The binder covers a mostly helical surface on a MerR family transcriptional regulator from Nitrospiraceae, possibly one domain of that protein. The surface includes a short, glycine-containing loop and mixes hydrophobic side chains with charged ones. All structures and binding effects described here are computed, and none has been measured.

Target sequence: MPDELNPDIDQVIAELFQPESYRREELCTCLGIGHELLDVCLSWELIQVTHTNMQGEEFFSTDAAERLSSALRLHRDLGINWAGVAVALELLDRISELEHTVHTQTKDS

Starting antibody Fv: VH: QVQLQESGPGLVKPSETLSLTCTVSGYSVSGIVAWGWIRQPPGKGLEWIGSIFAGRPIDYNPSLKTRVTISVDTSKNQFSLKLSSVTAADTAVYYCARWDQADSDDPDFKAFFIGIWGQGTMVTVSS VL: QSALTQPPSASGSPGQSVTISCTGTSSNIGRYNFVSWYQQHPGKAPKLMIYEVSKRPSGVPDRFSGSKSGNTASLTVSGLQAEDEADYYCSSQEEPFANVFGGGTKLTVL

Backbone model:
Amino acid sequence: MPDELNPDIDQVIAELFQPESYRREELCTCLGIGHELLDVCLSWELIQVTHTNMQGEEFFSTDAAERLSSALRLHRDLGINWAGVAVALELLDRISELEHTVHTQTKDS
Amino acid sequence: QVQLQESGPGLVKPSETLSLTCTVSGYSVSGIVAWGWIRQPPGKGLEWIGSIFAGRPIDYNPSLKTRVTISVDTSKNQFSLKLSSVTAADTAVYYCARWDQADSDDPDFKAFFIGIWGQGTMVTVSS
Amino acid sequence: QSALTQPPSASGSPGQSVTISCTGTSSNIGRYNFVSWYQQHPGKAPKLMIYEVSKRPSGVPDRFSGSKSGNTASLTVSGLQAEDEADYYCSSQEEPFANVFGGGTKLTVL
Repeated sequence: MPDELNPDIDQVIAELFQPESYRREELCTCLGIGHELLDVCLSWELIQVTHTNMQGEEFFSTDAAERLSSALRLHRDLGINWAGVAVALELLDRISELEHTVHTQTKDS
Repeated sequence: QVQLQESGPGLVKPSETLSLTCTVSGYSVSGIVAWGWIRQPPGKGLEWIGSIFAGRPIDYNPSLKTRVTISVDTSKNQFSLKLSSVTAADTAVYYCARWDQADSDDPDFKAFFIGIWGQGTMVTVSS
Repeated sequence: QSALTQPPSASGSPGQSVTISCTGTSSNIGRYNFVSWYQQHPGKAPKLMIYEVSKRPSGVPDRFSGSKSGNTASLTVSGLQAEDEADYYCSSQEEPFANVFGGGTKLTVL
């Protein structure tokens, strides 16, 4: 009978195949912010939780971490409130979409 | 008690790669803290090189970024520095370090400080 | 080229007080309480003396104190002793774990 209950191997495999993600505490530590500030940023929809496990732990993608890092720099460097940051991020998203569209159209032409 | 120990060659030839390892004892290198490298040329000040968190590079000094790689070996509880294409300007004492997070008075933005330094290892770049 | 400006030297007689300044910008020292001070004796690793502007780690004498006003942080060493003769570096950060350092101040005890 193969040994299908080898917890050391199962744990190693799980760790190797963890998606690139941050737990809430890791995200806060990585960005140097408190949990309340993260909640404010979530309430402004600057980023979204990617996944919540059965224990209630929230997970965030590397893209969310990068986006929130950009949001924090905008707030810090420009001194604008979170509403202004949200608008700025939406405008940057729109610029990126338009640049992609232009690039695709010039290739297709 | 947490201790950091640098190891690696003390002499590196110009244009080669400087390679250092920091061995961590008394704490897991995979913990929710940051690790990194700081250097000090002889008779000069401290210069941050780069940092990692949770096995991922977080940031590198922009002046060194194209030449620096920091990596983690969790099985040996170590992290490492590679600095490519060295010149005499890279001669320095190299410190590995751990950042600790303060229980900050600011509820929004948290302070970090370098609470643990290695002993330092001198690396000379010379023919 | 240090991101933070410190005087290159400072001096005092035993028992006096000496203050070392560290001037940054509104993006680092002026914005957050992310100021730390490190003492370094010759041939030794730096040692944390002050963090979060004014807090002392365990084992650091209370004659070491820190403060800031605007973009300038200060380290004050009161009751100056011979062993205080060392280099002192301030540090701050604009991003987590990305330290900027002052150029260092050599403190001489006369």

Heavy- and light-chain residues carry the prefixes H: and L:, and target residues carry none, so H35 is a target histidine. Numbering is sequential along each chain. In the starting design, CDR-H2 lies against Y22, E26, T29 and C30, CDR-H3 follows the G32–G34 loop to L37, and the light chain meets L31 and R76.

Trial 1 combines F to M at position H:109, K to I at H:110 and Y to W at L:32. Predicted binding is greatly reduced. Originally H:F109 rests on I33 and L37, H:K110 forms a backbone hydrogen bond with G32, and L:Y32 lies against R76. The variant cannot be placed reliably on the target, so its contacts are unknown and the starting design is kept.

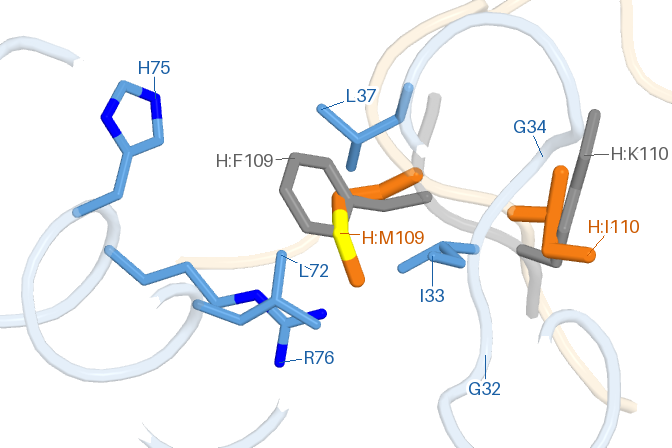
K to I at H:110 and F to M at H:109 near G32, I33 and L37, with old side chains gray, new ones orange and target residues blue. Each close-up shows one of several predicted models, with close polar atoms joined by dashes; the text follows the consensus of the predictions, so the two can differ.

Trial 2 substitutes F to Y at H:53, D to T at H:108 and R to G at L:31, and the calculation favors it. In a shifted pose, H:Y53 keeps T29 and C30 but leaves E26. H:T108 preserves the backbone bond to G34 and the contact with L37, while H:D106 newly engages G34 and H35. Glycine at L:31 gives up a hydrogen bond to R76 but also removes a positive charge beside that arginine, which may relieve repulsion. All three substitutions enter the running best.

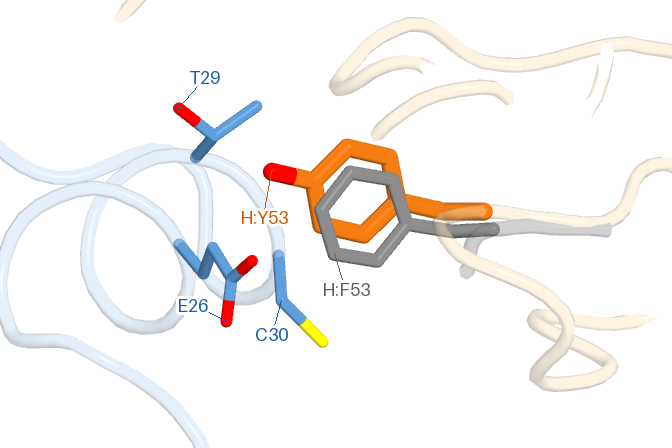
F to Y at H:53 beside E26, T29 and C30, with the old binder overlaid on the new pose.

Trial 3 makes R to K at H:56, D to E at H:106, T to S at H:108 and E to R at L:95. The result is a much poorer predicted binder, with no dependable pose. In the running best, H:R56 hydrogen-bonds to S21 and Y22, H:D106 to the backbone of H35 and E36, and H:T108 to G34. L:E95 forms a salt bridge with R76, so reversing its charge could introduce repulsion, though that effect is not isolated.

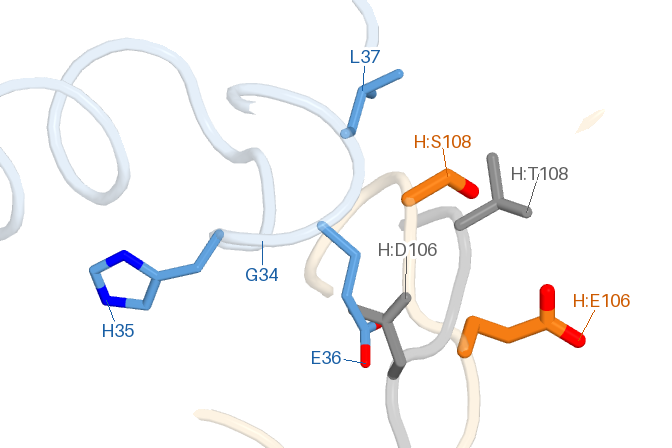
T to S at H:108 and D to E at H:106 beside G34, H35, E36 and L37.

In trial 4, Q to Y at H:101, D to T at H:106, Y to T at L:32 and E to R at L:94 are together strongly disfavored by the calculation. The binding mode becomes uncertain. H:Q101 only grazes T29, and the two light-chain residues only graze R76, so the most substantial contacts at stake are the backbone bonds accepted by H:D106.

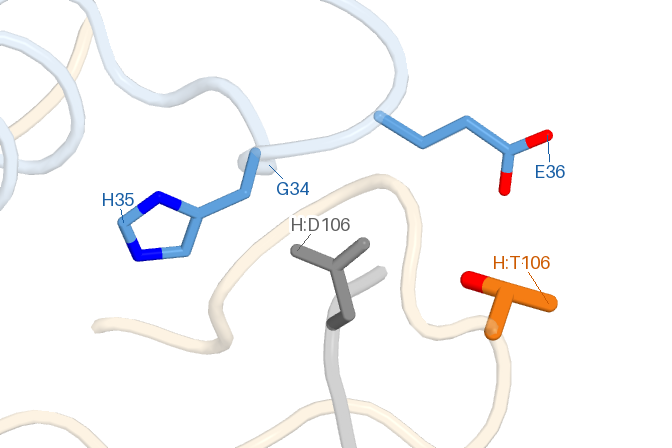
D to T at H:106 near G34, H35 and E36, with the variant overlaid on the earlier pose.

Trial 5 pairs P to F at H:57 with F to Y at H:109, and predicted binding is sharply reduced. H:P57 has no consistent target contact, whereas H:F109 covers I33 and L37. No trustworthy complex emerges to show what either new ring does.

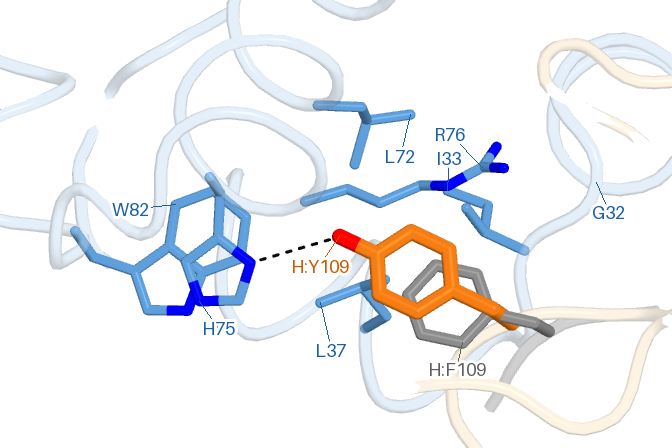
F to Y at H:109 near I33, L37, L72 and R76.

With T to G at H:108, K to F at H:110 and Y to R at L:32, trial 6 is expected to be a far weaker binder. H:T108 and H:K110 normally pair with the backbone of G34 and G32, and the lysine also lies against C28, T29 and I33. Glycine could loosen this stretch, and arginine adds positive charge near R76, but the variant's pose is too uncertain to confirm either idea.

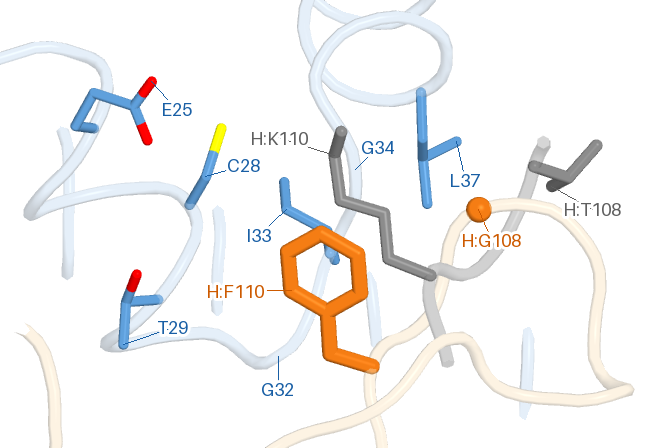
K to F at H:110 and T to G at H:108 near E25, G32, G34 and L37.

Trial 7 brings together A to S at H:54, P to F at H:57 and F to Y at H:109. The calculation heavily disfavors it, again without settling on a pose. H:A54 makes no lasting contact in the running best, and adding a hydroxyl there does not rescue the pair from trial 5.

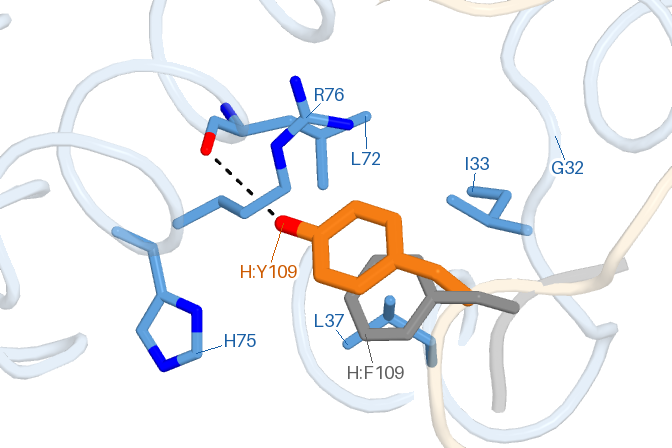
F to Y at H:109 near G32, I33, L37 and H75.

Trial 8 joins I to E at H:32 with P to F at H:57, and predicted binding is improved. Unlike the proline, H:F57 spreads over P19, Y22, E26 and C30, a largely nonpolar patch that suits an aromatic ring. Position H:32 has no persistent contact before or after. The pose shifts, bringing L:P96 onto C30 and L:F97 onto T29, while H:R56 comes off Y22 and now forms a salt bridge with E26. H:K110 pairs with E25. The new ring is a plausible contributor, although trials 5 and 7 show that its presence does not guarantee a gain. Both substitutions are carried forward.

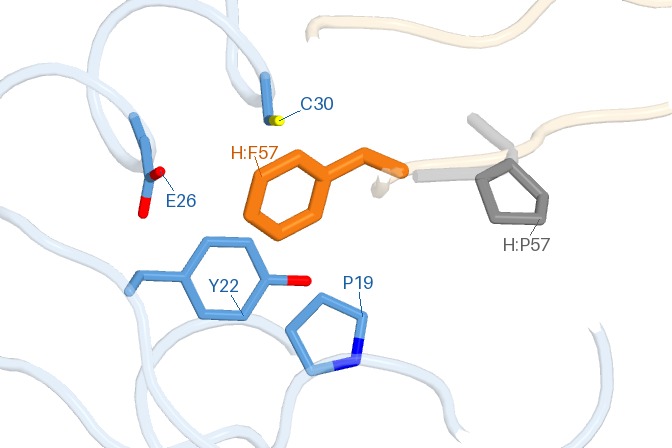
P to F at H:57 beside P19, Y22, E26 and C30, with the old binder overlaid on the new pose.

Trial 9, with D to G at H:106, K to R at H:110 and S to T at L:27, gives a much poorer predicted binder. H:R110 keeps the E25 salt bridge and adds hydrogen bonds to T29 and I33, while L:27 loses only glancing contacts with R76 and D77. Glycine at H:106, however, gives up the bonds to H35 and E36. H:P107 also loses its backbone bond to G34, and H:T108 leaves L37. This loosening of CDR-H3 may outweigh what arginine adds.

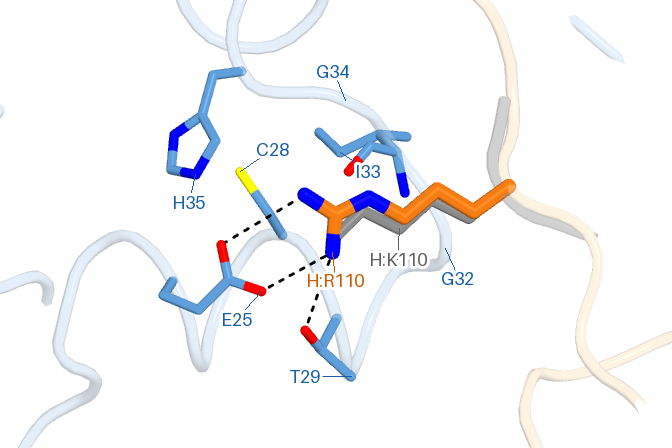
K to R at H:110 near E25, T29, G32 and I33.

Trial 10 substitutes Y to F at H:53, T to Q at H:108 and Y to R at L:32. Predicted binding is reduced. The two heavy-chain positions keep their contacts, but L:R32 sets a positive charge against R76, and the unchanged H:D106 disengages from G34 and H35. Either could account for the decline.

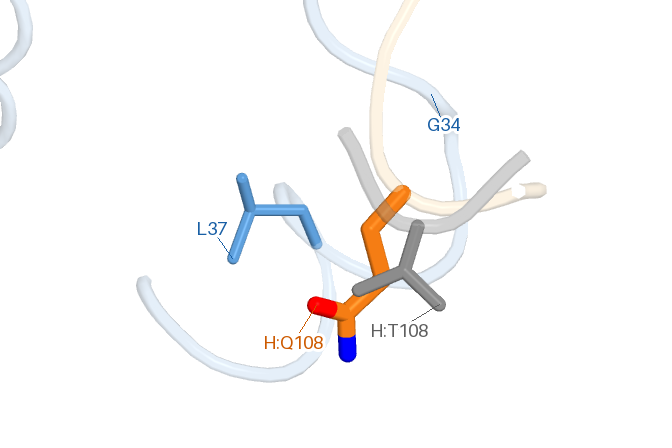
T to Q at H:108 beside G34 and L37.

Trial 11 makes R to Y at H:56, K to L at H:110, S to W at L:27 and E to W at L:94, and is expected to be a weaker binder. H:Y56 trades the E26 salt bridge for a hydrogen bond and loses S21. H:L110 retains G32 and I33 but cannot pair with E25. L:W27 gains contact with R76 and D77, while L:W94 remains marginal. The pose shifts and H:D106 leaves G34 and H35, so the added aromatic surface apparently does not repay the lost polar contacts.

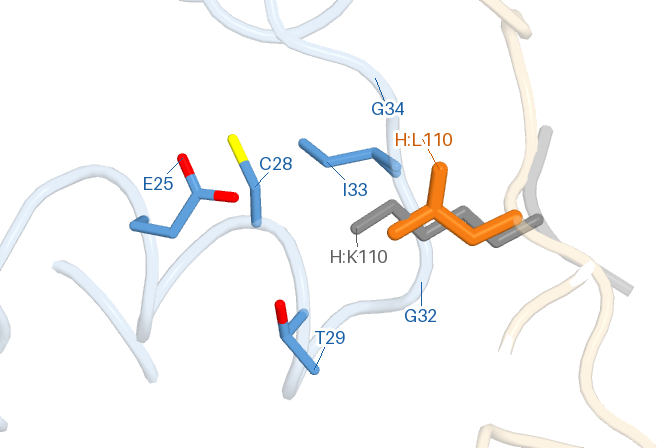
K to L at H:110 near E25, G32 and I33.

In trial 12, F to Y at H:57, T to Q at H:108 and F to H at H:109 are strongly disfavored by the calculation. H:Y57 gains a hydrogen bond to E26 but leaves P19, and H:Q108 keeps the threonine's contacts. Histidine at H:109, smaller and more polar than phenylalanine, reaches L37 but not I33. Poorer cover of this hydrophobic pair may contribute, as may the loss of contact between H:D106 and both G34 and H35.

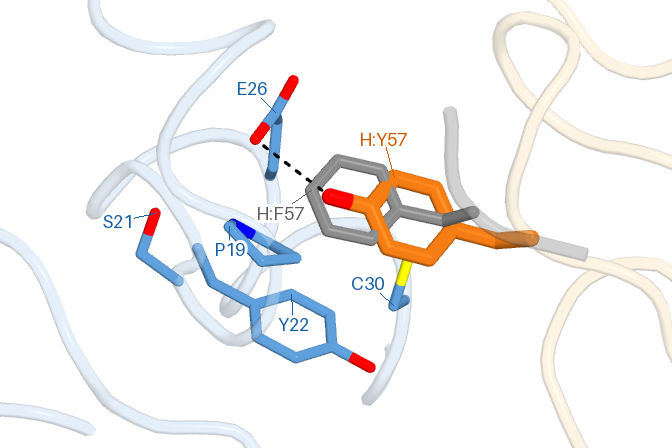
F to Y at H:57 beside P19, Y22, E26 and C30.

Trial 13 combines F to Y at H:109 with N to D at L:99, yielding a poorer predicted binder. Tyrosine covers I33 and L37 as phenylalanine does, and L:99 stays away from the target. L:Y32 gains a hydrogen bond to R76, while H:D106 again releases G34 and H35. The substituted residues' own contacts do not explain the result.

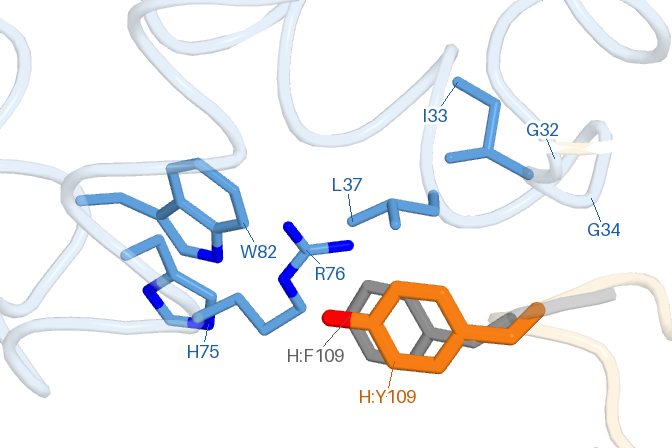
F to Y at H:109 near I33, G34, L37 and R76.

Trial 14 introduces Y to R at H:60, K to R at H:110, F to I at H:112 and Y to F at L:32. Predicted binding is greatly reduced. In the running best, H:Y60 has no regular contact, H:K110 pairs with E25, H:F112 rests on T29 and L:Y32 on R76. The variant has no reliable placement, leaving the cause unresolved.

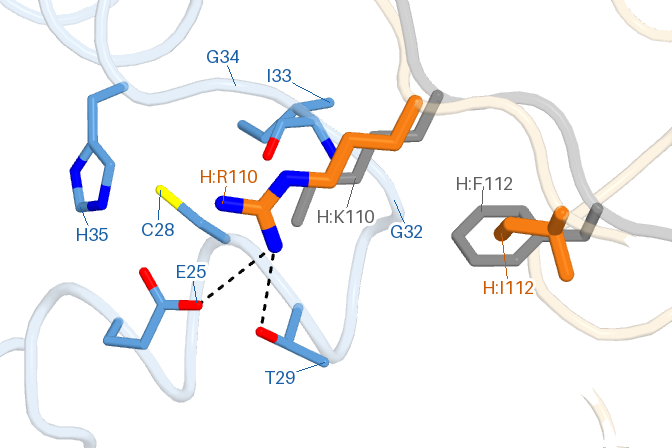
K to R at H:110 and F to I at H:112 near E25, T29 and G32.

Trial 15 makes A to S at H:54, I to P at H:58, F to Y at H:109 and Y to D at L:32. It is a better predicted binder. H:S54 just brushes E26, H:P58 gives up a faint contact with Q18, and H:F57 leaves P19. H:Y109 keeps I33 and L37 and now also reaches R76. L:D32 replaces ring contact with a backbone hydrogen bond to R76, and its negative charge may suit that neighborhood. Since tyrosine at H:109 also appears in three disfavored variants, any benefit from it seems to depend on its surroundings. All four substitutions are kept.

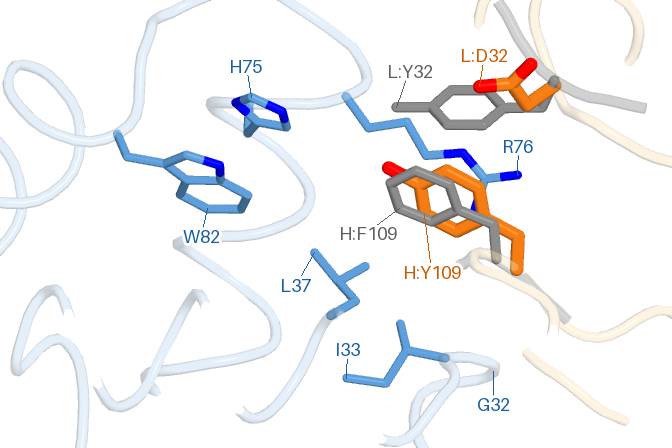
F to Y at H:109 and Y to D at L:32 near I33, L37 and R76.

This design, accumulating trials 2, 8 and 15, is the best overall. It has a confidently modelled interface and is expected to be a far stronger binder than the starting design.

Final antibody Fv: VH: QVQLQESGPGLVKPSETLSLTCTVSGYSVSGEVAWGWIRQPPGKGLEWIGSIYSGRFPDYNPSLKTRVTISVDTSKNQFSLKLSSVTAADTAVYYCARWDQADSDDPTYKAFFIGIWGQGTMVTVSS VL: QSALTQPPSASGSPGQSVTISCTGTSSNIGGDNFVSWYQQHPGKAPKLMIYEVSKRPSGVPDRFSGSKSGNTASLTVSGLQAEDEADYYCSSQEEPFANVFGGGTKLTVL

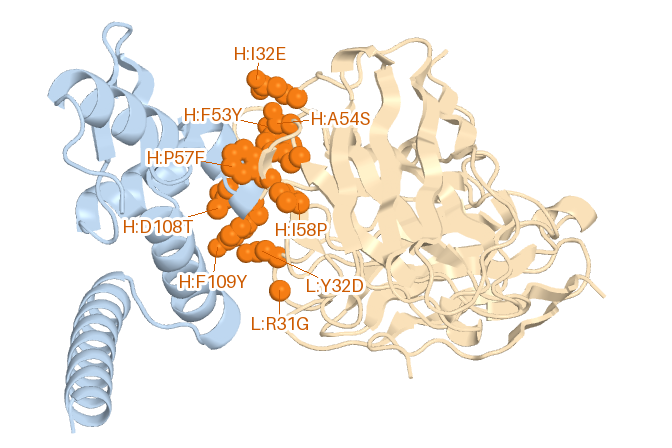
The final complex, with the target pale blue, the binder pale orange and side chains that differ from the start as orange spheres.

Because every trial changes several residues, the preferences of single positions are inferences. The predictions favor a CDR-H3 that runs closely along the target loop, with backbone bonds from H:P107 and H:T108 to G34 and from H:K110 to G32. Aspartate at H:106 bonds to the backbone of H35 and E36 despite the nearby negative charge, and its hold weakens repeatedly in disfavored variants. Aromatic side chains supply much of the packing: H:Y53 and H:F57 on the surface around Y22, E26 and C30, H:F112 and L:F97 on T29, and phenylalanine or tyrosine at H:109 on I33 and L37. L:P96 covers C30 and L31.

The predictions also favor complementary charges, with H:R56 at E26, H:K110 at E25 and, in the final model, H:E32 at R23. Near R76 they favor neutral or acidic residues. They weigh against placing positive charge beside R76, replacing H:D106, removing the basic partners of E25 and E26, or reducing the cover over I33.